# Mutating an antibody against a DUF4174 domain-containing protein

The target is a DUF4174 domain-containing protein: MRAMGLAVAAMMLAALPAQAGMERFTWANRPLVVLAPDADHPALGEQRAIAEAHAAGFRERDMVVVTLAGDGPVRVDGEPARDVDPAALRARFGVAHDAFRALLVGKDGTVKLSRGESIAADTLFRTIDAMPMRQREMREQGDG

The starting antibody Fv, with heavy (HC) and light (LC) chains each numbered sequentially: VH: EVQLVESGGGLIQPGGSLRLSCAASGFTISNGIMSWVRQAPGKGLEWVSVIINPEPANYADSVKGRFTISRDNSKNTLYLQMSSLRAEDTAVYYCARHLGSGMAYWGQGTMVTVSS VL: DIQMTQSPFTLSASVGDRVTITCRASQSIYYAVNWYQQKPGKAPKLLIYAADNLQSGVPSRFSGSESGTDFTLTISSLQPEDFATYYCQQHMDGDWTFGQGTKVEIK

Every structure and binding outcome here is a computed prediction, with no measurement behind it.

## Step 1: LC p.Asp93Met

LC Asp93, in CDR-L3, rests against target Met133 and hydrogen-bonds to its backbone. What does an uncharged methionine do here?

Result: Predicted binding is far weaker, and the starting design remains the baseline. The antibody cannot be placed reliably, so its new contacts are unknown, but the lost carboxylate may matter.

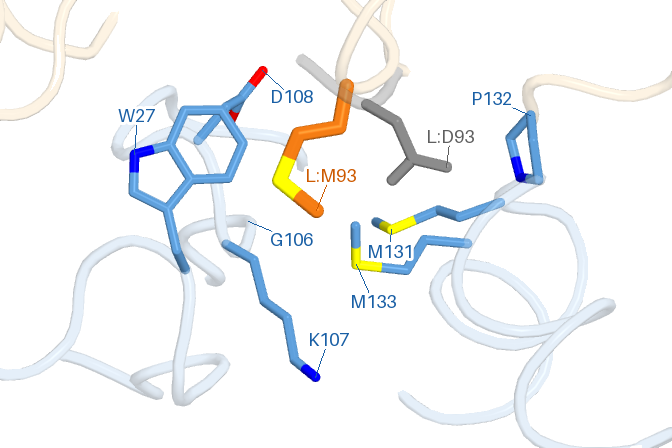
LC p.Asp93Met, old side chain gray and new orange, with target residues including Asp108, Met131 and Met133 in blue. These views use one predicted model apiece and draw its polar contacts as dashes; the discussion ignores those that don't recur across predictions.

## Step 2: LC p.Tyr30Phe and LC p.Asn53Ser

LC Tyr30 (CDR-L1) lies against target Arg126, Thr127 and Ala130, while LC Asn53 (CDR-L2) hydrogen-bonds to target Arg101. What follows from trimming both?

Result: The pair ranks far worse and is dropped. No dependable complex emerges. Serine may be too short to reach Arg101, though neither mutation is tested alone.

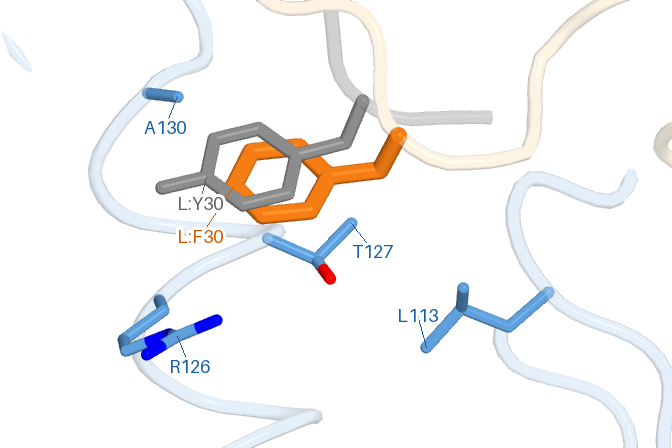
LC p.Tyr30Phe with target Leu113, Arg126, Thr127 and Ala130.

## Step 3: LC p.Asp93Glu

What if LC Asp93, bonded to the backbone of target Met133, keeps its charge but grows by a carbon?

Result: Predicted affinity is much higher, making this the baseline. Glu93 forms a salt bridge with target Arg30, hydrogen-bonds to the Lys107 backbone and nestles against Gly106, Asp108, Met131 and Met133. Backbone hydrogen bonds from HC Pro56 to target Trp27 and LC Met92 to target Lys112 disappear. Since methionine is also long, the gain probably needs charge and reach together.

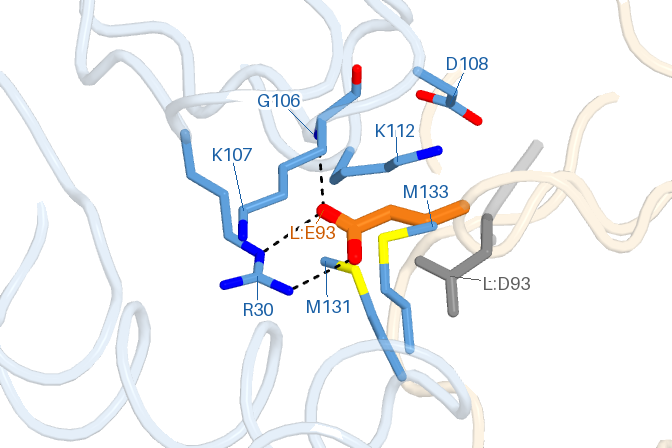
LC p.Asp93Glu with target residues including Arg30, Lys107 and Met133.

## Step 4: LC p.Met92Phe

LC Met92, in CDR-L3, contacts target Ala130, Met131 and Pro132. How does an aromatic ring compare?

Result: By the model, this variant is far less likely to bind, so Met92 stays. Phe92 keeps those neighbours and some backbone hydrogen bonds form elsewhere, but LC Tyr31, Ala50 and Asn53 lose contacts with target Thr127, Leu113 and Ser114, respectively. The rigid ring may nudge the light chain out of place.

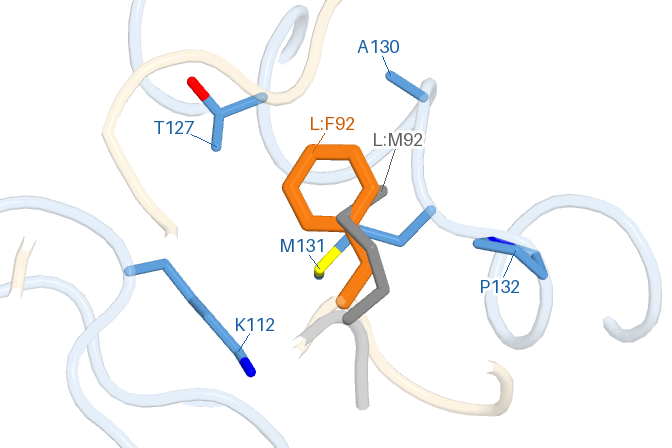
LC p.Met92Phe with target residues including Ala130, Met131 and Pro132.

## Step 5: LC p.Ser28Asn and LC p.Tyr49Ile

LC Ser28 (CDR-L1) only grazes target Ala130, as framework LC Tyr49 does target Ser114. What happens when both change?

Result: The variant is far inferior by the score and is discarded. Neither new residue holds a lasting target contact. HC Gly100 loses its backbone bond with target Val111, while HC Ile52 and LC Ile2 loosen from target Thr26 and Pro132. The effect is probably indirect and could come from either mutation.

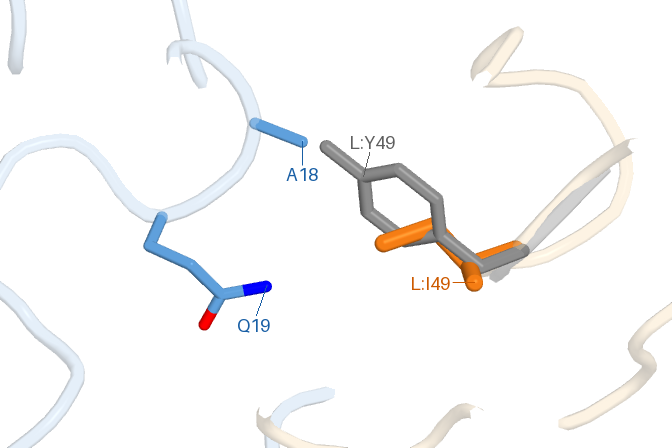
LC p.Tyr49Ile with target Ala18 and Gln19, the old binder superimposed on the new pose.

## Step 6: LC p.His91Tyr

LC His91, in CDR-L3, hydrogen-bonds to target Thr110 and Lys112 and leans on the latter. How does the larger tyrosine fare?

Result: Predicted binding is stronger, and Tyr91 joins the baseline. It sits against Thr110, keeps a backbone bond to Lys112 and hydrogen-bonds to the backbone of target Val111. HC Asn31 and Leu99 engage target Ala88 and Gly94, although some packing elsewhere is lost. The longer polar ring may seat the antibody better beside this strand.

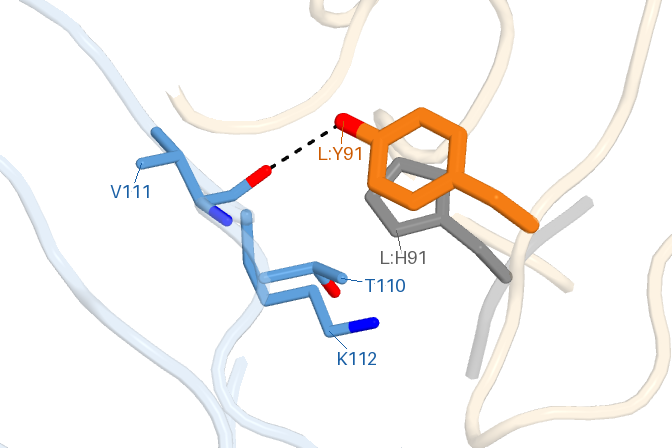
LC p.His91Tyr with target Thr110, Val111 and Lys112.

## Step 7: HC p.Ser101Gln and LC p.Ala50Val

HC Ser101 (CDR-H3) lies against target Val111, and LC Ala50 (CDR-L2) brushes target Val111 and Lys112. What does enlarging both do?

Result: Predicted affinity is much lower, and neither mutation is kept. Gln101 hydrogen-bonds to the backbone of target Arg92 and Val50 meets Val111, but the antibody shifts, losing the salt bridge from LC Asp52 to target Arg115, the Ala88 bond and the Gly94 contact. Crowding near Val111 is a plausible cause.

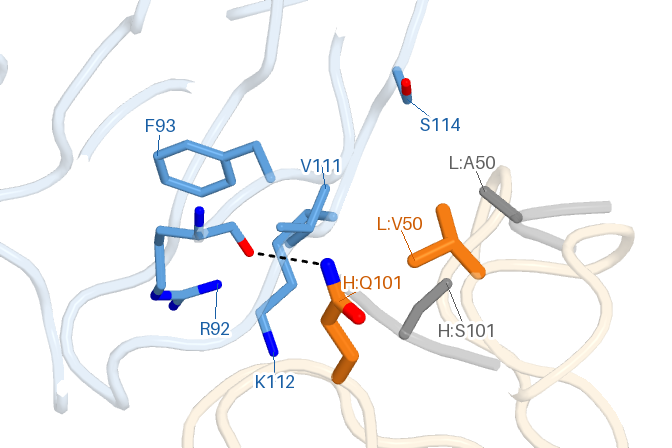
LC p.Ala50Val and HC p.Ser101Gln with target residues including Arg92, Val111 and Lys112.

## Step 8: HC p.Ile33Phe and LC p.Tyr30Gly

HC Ile33 (CDR-H1) touches target Thr110, and LC Tyr30 now covers target Thr127 and Ala130. What comes of adding one ring and removing another?

Result: The pair ranks better and becomes the baseline. Phe33 spans target Gly109 and Thr110, whereas Gly30 makes no persistent contact. LC Met92 regains its backbone bond to target Lys112, and LC Glu93 loses one to target Asp108. A flat ring may suit the exposed backbone at Gly109, but the credit cannot be divided between the mutations.

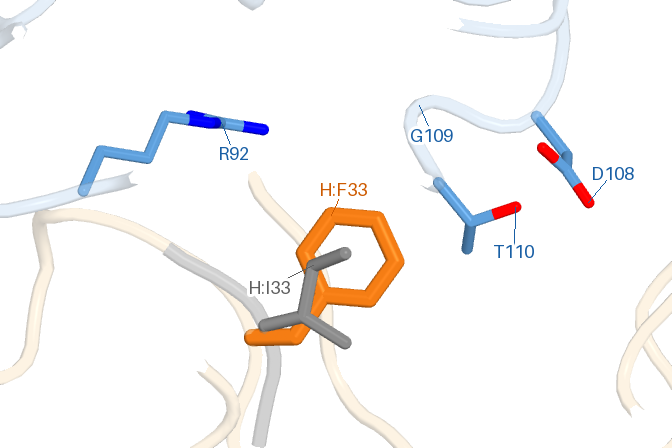
HC p.Ile33Phe with target Arg92, Asp108, Gly109 and Thr110.

## Step 9: HC p.His98Arg

HC His98, in CDR-H3, makes only glancing contact with target Arg92. What is the effect of arginine?

Result: The model finds binding far less likely, so His98 remains. No trustworthy pose is found. A long, positive side chain might repel Arg92 or disturb its own loop.

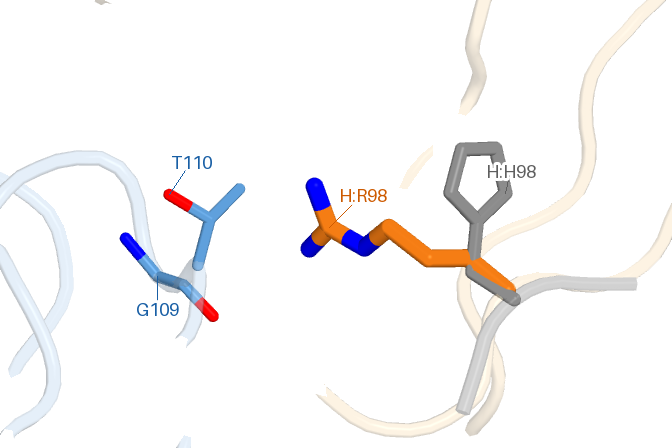
HC p.His98Arg, overlaid on the earlier design's pose, with target Gly109 and Thr110.

## Step 10: HC p.Asn31Ser and HC p.His98Arg

HC Asn31 (CDR-H1) touches target Ala88 and Arg92 and hydrogen-bonds to the Ala88 backbone. What if it shortens while HC His98, near Arg92, becomes arginine?

Result: Predicted binding is far weaker, leaving the baseline unchanged. The placement is again uncertain. Arg98 alone does the same, so the serine's effect is unknown.

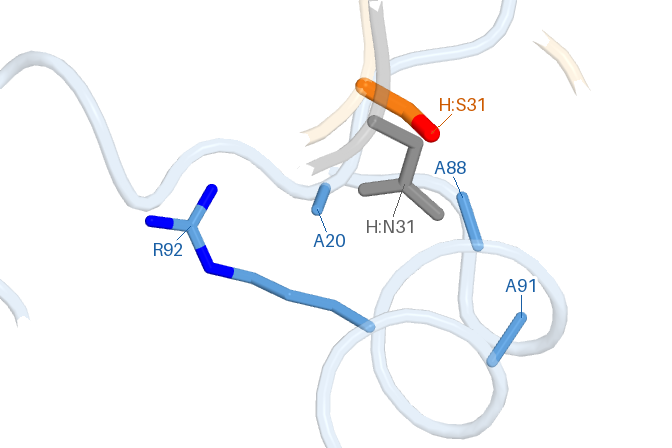
HC p.Asn31Ser, overlaid on the earlier design's pose, with target Ala20, Ala88, Ala91 and Arg92.

## Step 11: LC p.Tyr31Phe and LC p.Met92Phe

LC Tyr31 (CDR-L1) rests on target Leu113. LC Met92 contacts target Met131 and Pro132, and its backbone bonds to target Lys112. How does phenylalanine at both sites compare?

Result: By the score it is far inferior, and both mutations are dropped. There is no reliable pose to inspect. Step 4 makes Phe92 the likelier cause, without clearing Phe31.

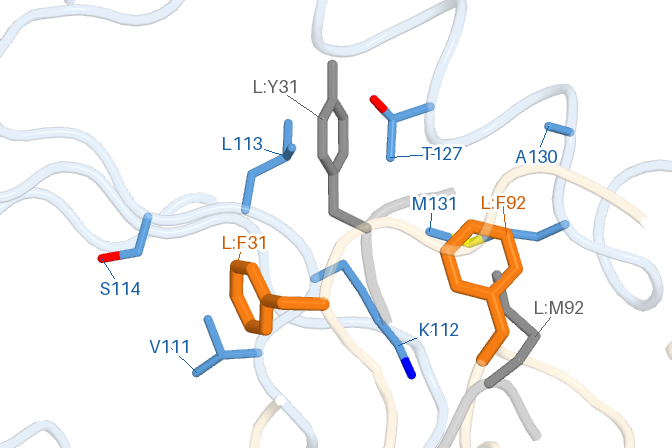
LC p.Met92Phe and LC p.Tyr31Phe with target residues including Lys112, Leu113 and Met131.

## Step 12: HC p.Ile52Ser

HC Ile52, in CDR-H2, now just skims target Thr26. What does a small polar residue do here?

Result: Predicted affinity is about the same, and the baseline keeps Ile52. Ser52 has no stable target contact. LC Glu93 recovers its backbone bond to target Asp108 as LC Met92 loses its own to target Lys112. This side chain apparently contributes little.

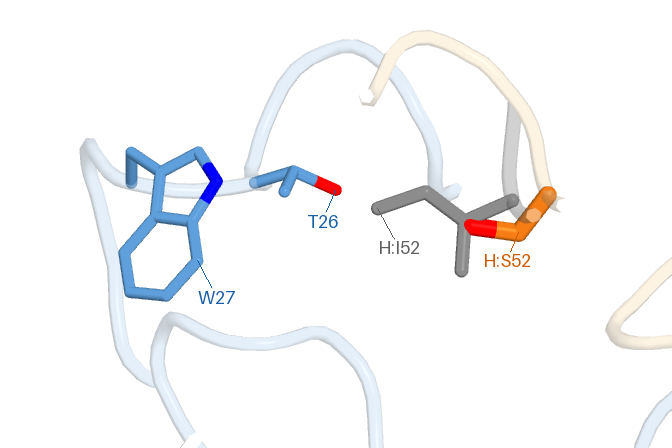
HC p.Ile52Ser with target Thr26 and Trp27.

## Step 13: HC p.Asn58Tyr

HC Asn58, in CDR-H2, has no consistent partner on the target. What changes with tyrosine?

Result: The variant ranks worse and is set aside. Tyr58 lies against target Trp27 and hydrogen-bonds to it, but LC Met92 loses its bond to target Lys112, and LC Glu93 its contact with target Pro132. The new grip may come at the expense of CDR-L3.

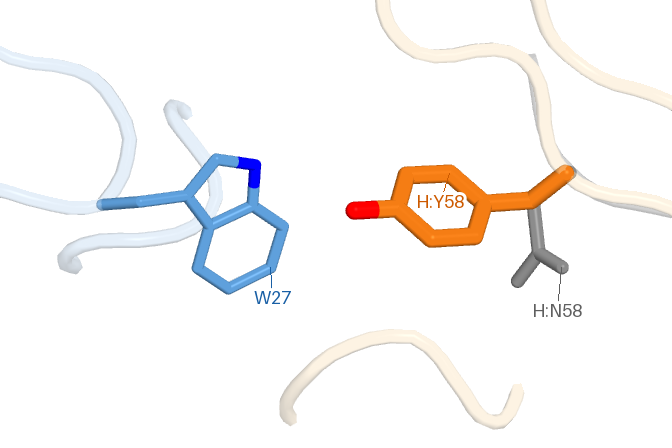
HC p.Asn58Tyr with target Trp27.

## Step 14: HC p.Leu99Glu

HC Leu99, in CDR-H3, sits against target Gly94. How does an acidic side chain fare?

Result: Predicted affinity is far lower, so Leu99 stays. The model settles on no convincing complex. Burying a charge at a nonpolar contact may be too costly.

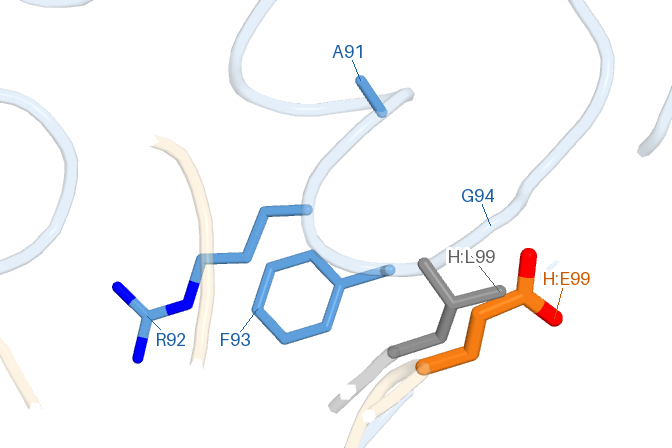
HC p.Leu99Glu with target Ala91, Arg92, Phe93 and Gly94.

## The final design and what the predictions favor

The best design, from step 8, carries HC p.Ile33Phe with LC p.Tyr30Gly, p.His91Tyr and p.Asp93Glu. It ranks far better than the start, and its interface is predicted with confidence.

Its sequence: VH: EVQLVESGGGLIQPGGSLRLSCAASGFTISNGFMSWVRQAPGKGLEWVSVIINPEPANYADSVKGRFTISRDNSKNTLYLQMSSLRAEDTAVYYCARHLGSGMAYWGQGTMVTVSS VL: DIQMTQSPFTLSASVGDRVTITCRASQSIGYAVNWYQQKPGKAPKLLIYAADNLQSGVPSRFSGSESGTDFTLTISSLQPEDFATYYCQQYMEGDWTFGQGTKVEIK

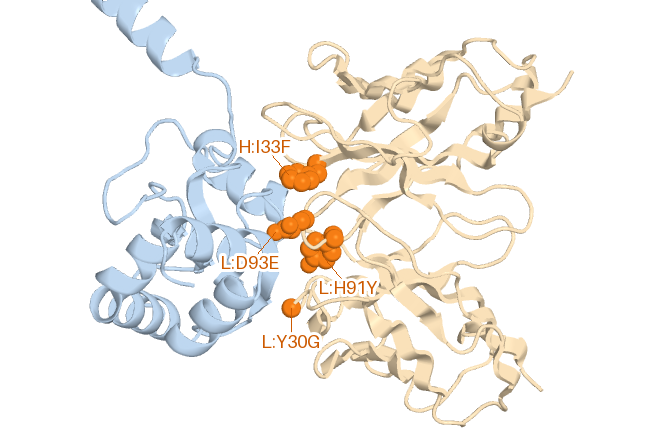
The final complex, target pale blue and binder pale orange, with side chains that differ from the start as orange spheres.

The predictions favor a binder centred on target Gly109 to Arg115. Tyrosine suits LC 91, and phenylalanine appears to suit HC 33, though it is tested only alongside LC Gly30. HC Gly100 pairs with the backbone of target Arg92 and Val111, LC Tyr31 covers target Leu113, and acidic LC Asp52 and polar LC Asn53 meet target Arg115 and Arg101.

Near target Met131 to Met133, they favor flexible methionine at LC 92 and glutamate at LC 93. The glutamate's salt bridge to target Arg30 is absent from the final contacts, so it may not be the whole explanation.

They disfavor methionine at LC 93, phenylalanine at LC 92, arginine at HC 98, glutamate at HC 99, tyrosine at HC 58, and enlarging HC 101 and LC 50 together. Even residues with little target contact call for care, since an added contact need not mean stronger predicted binding.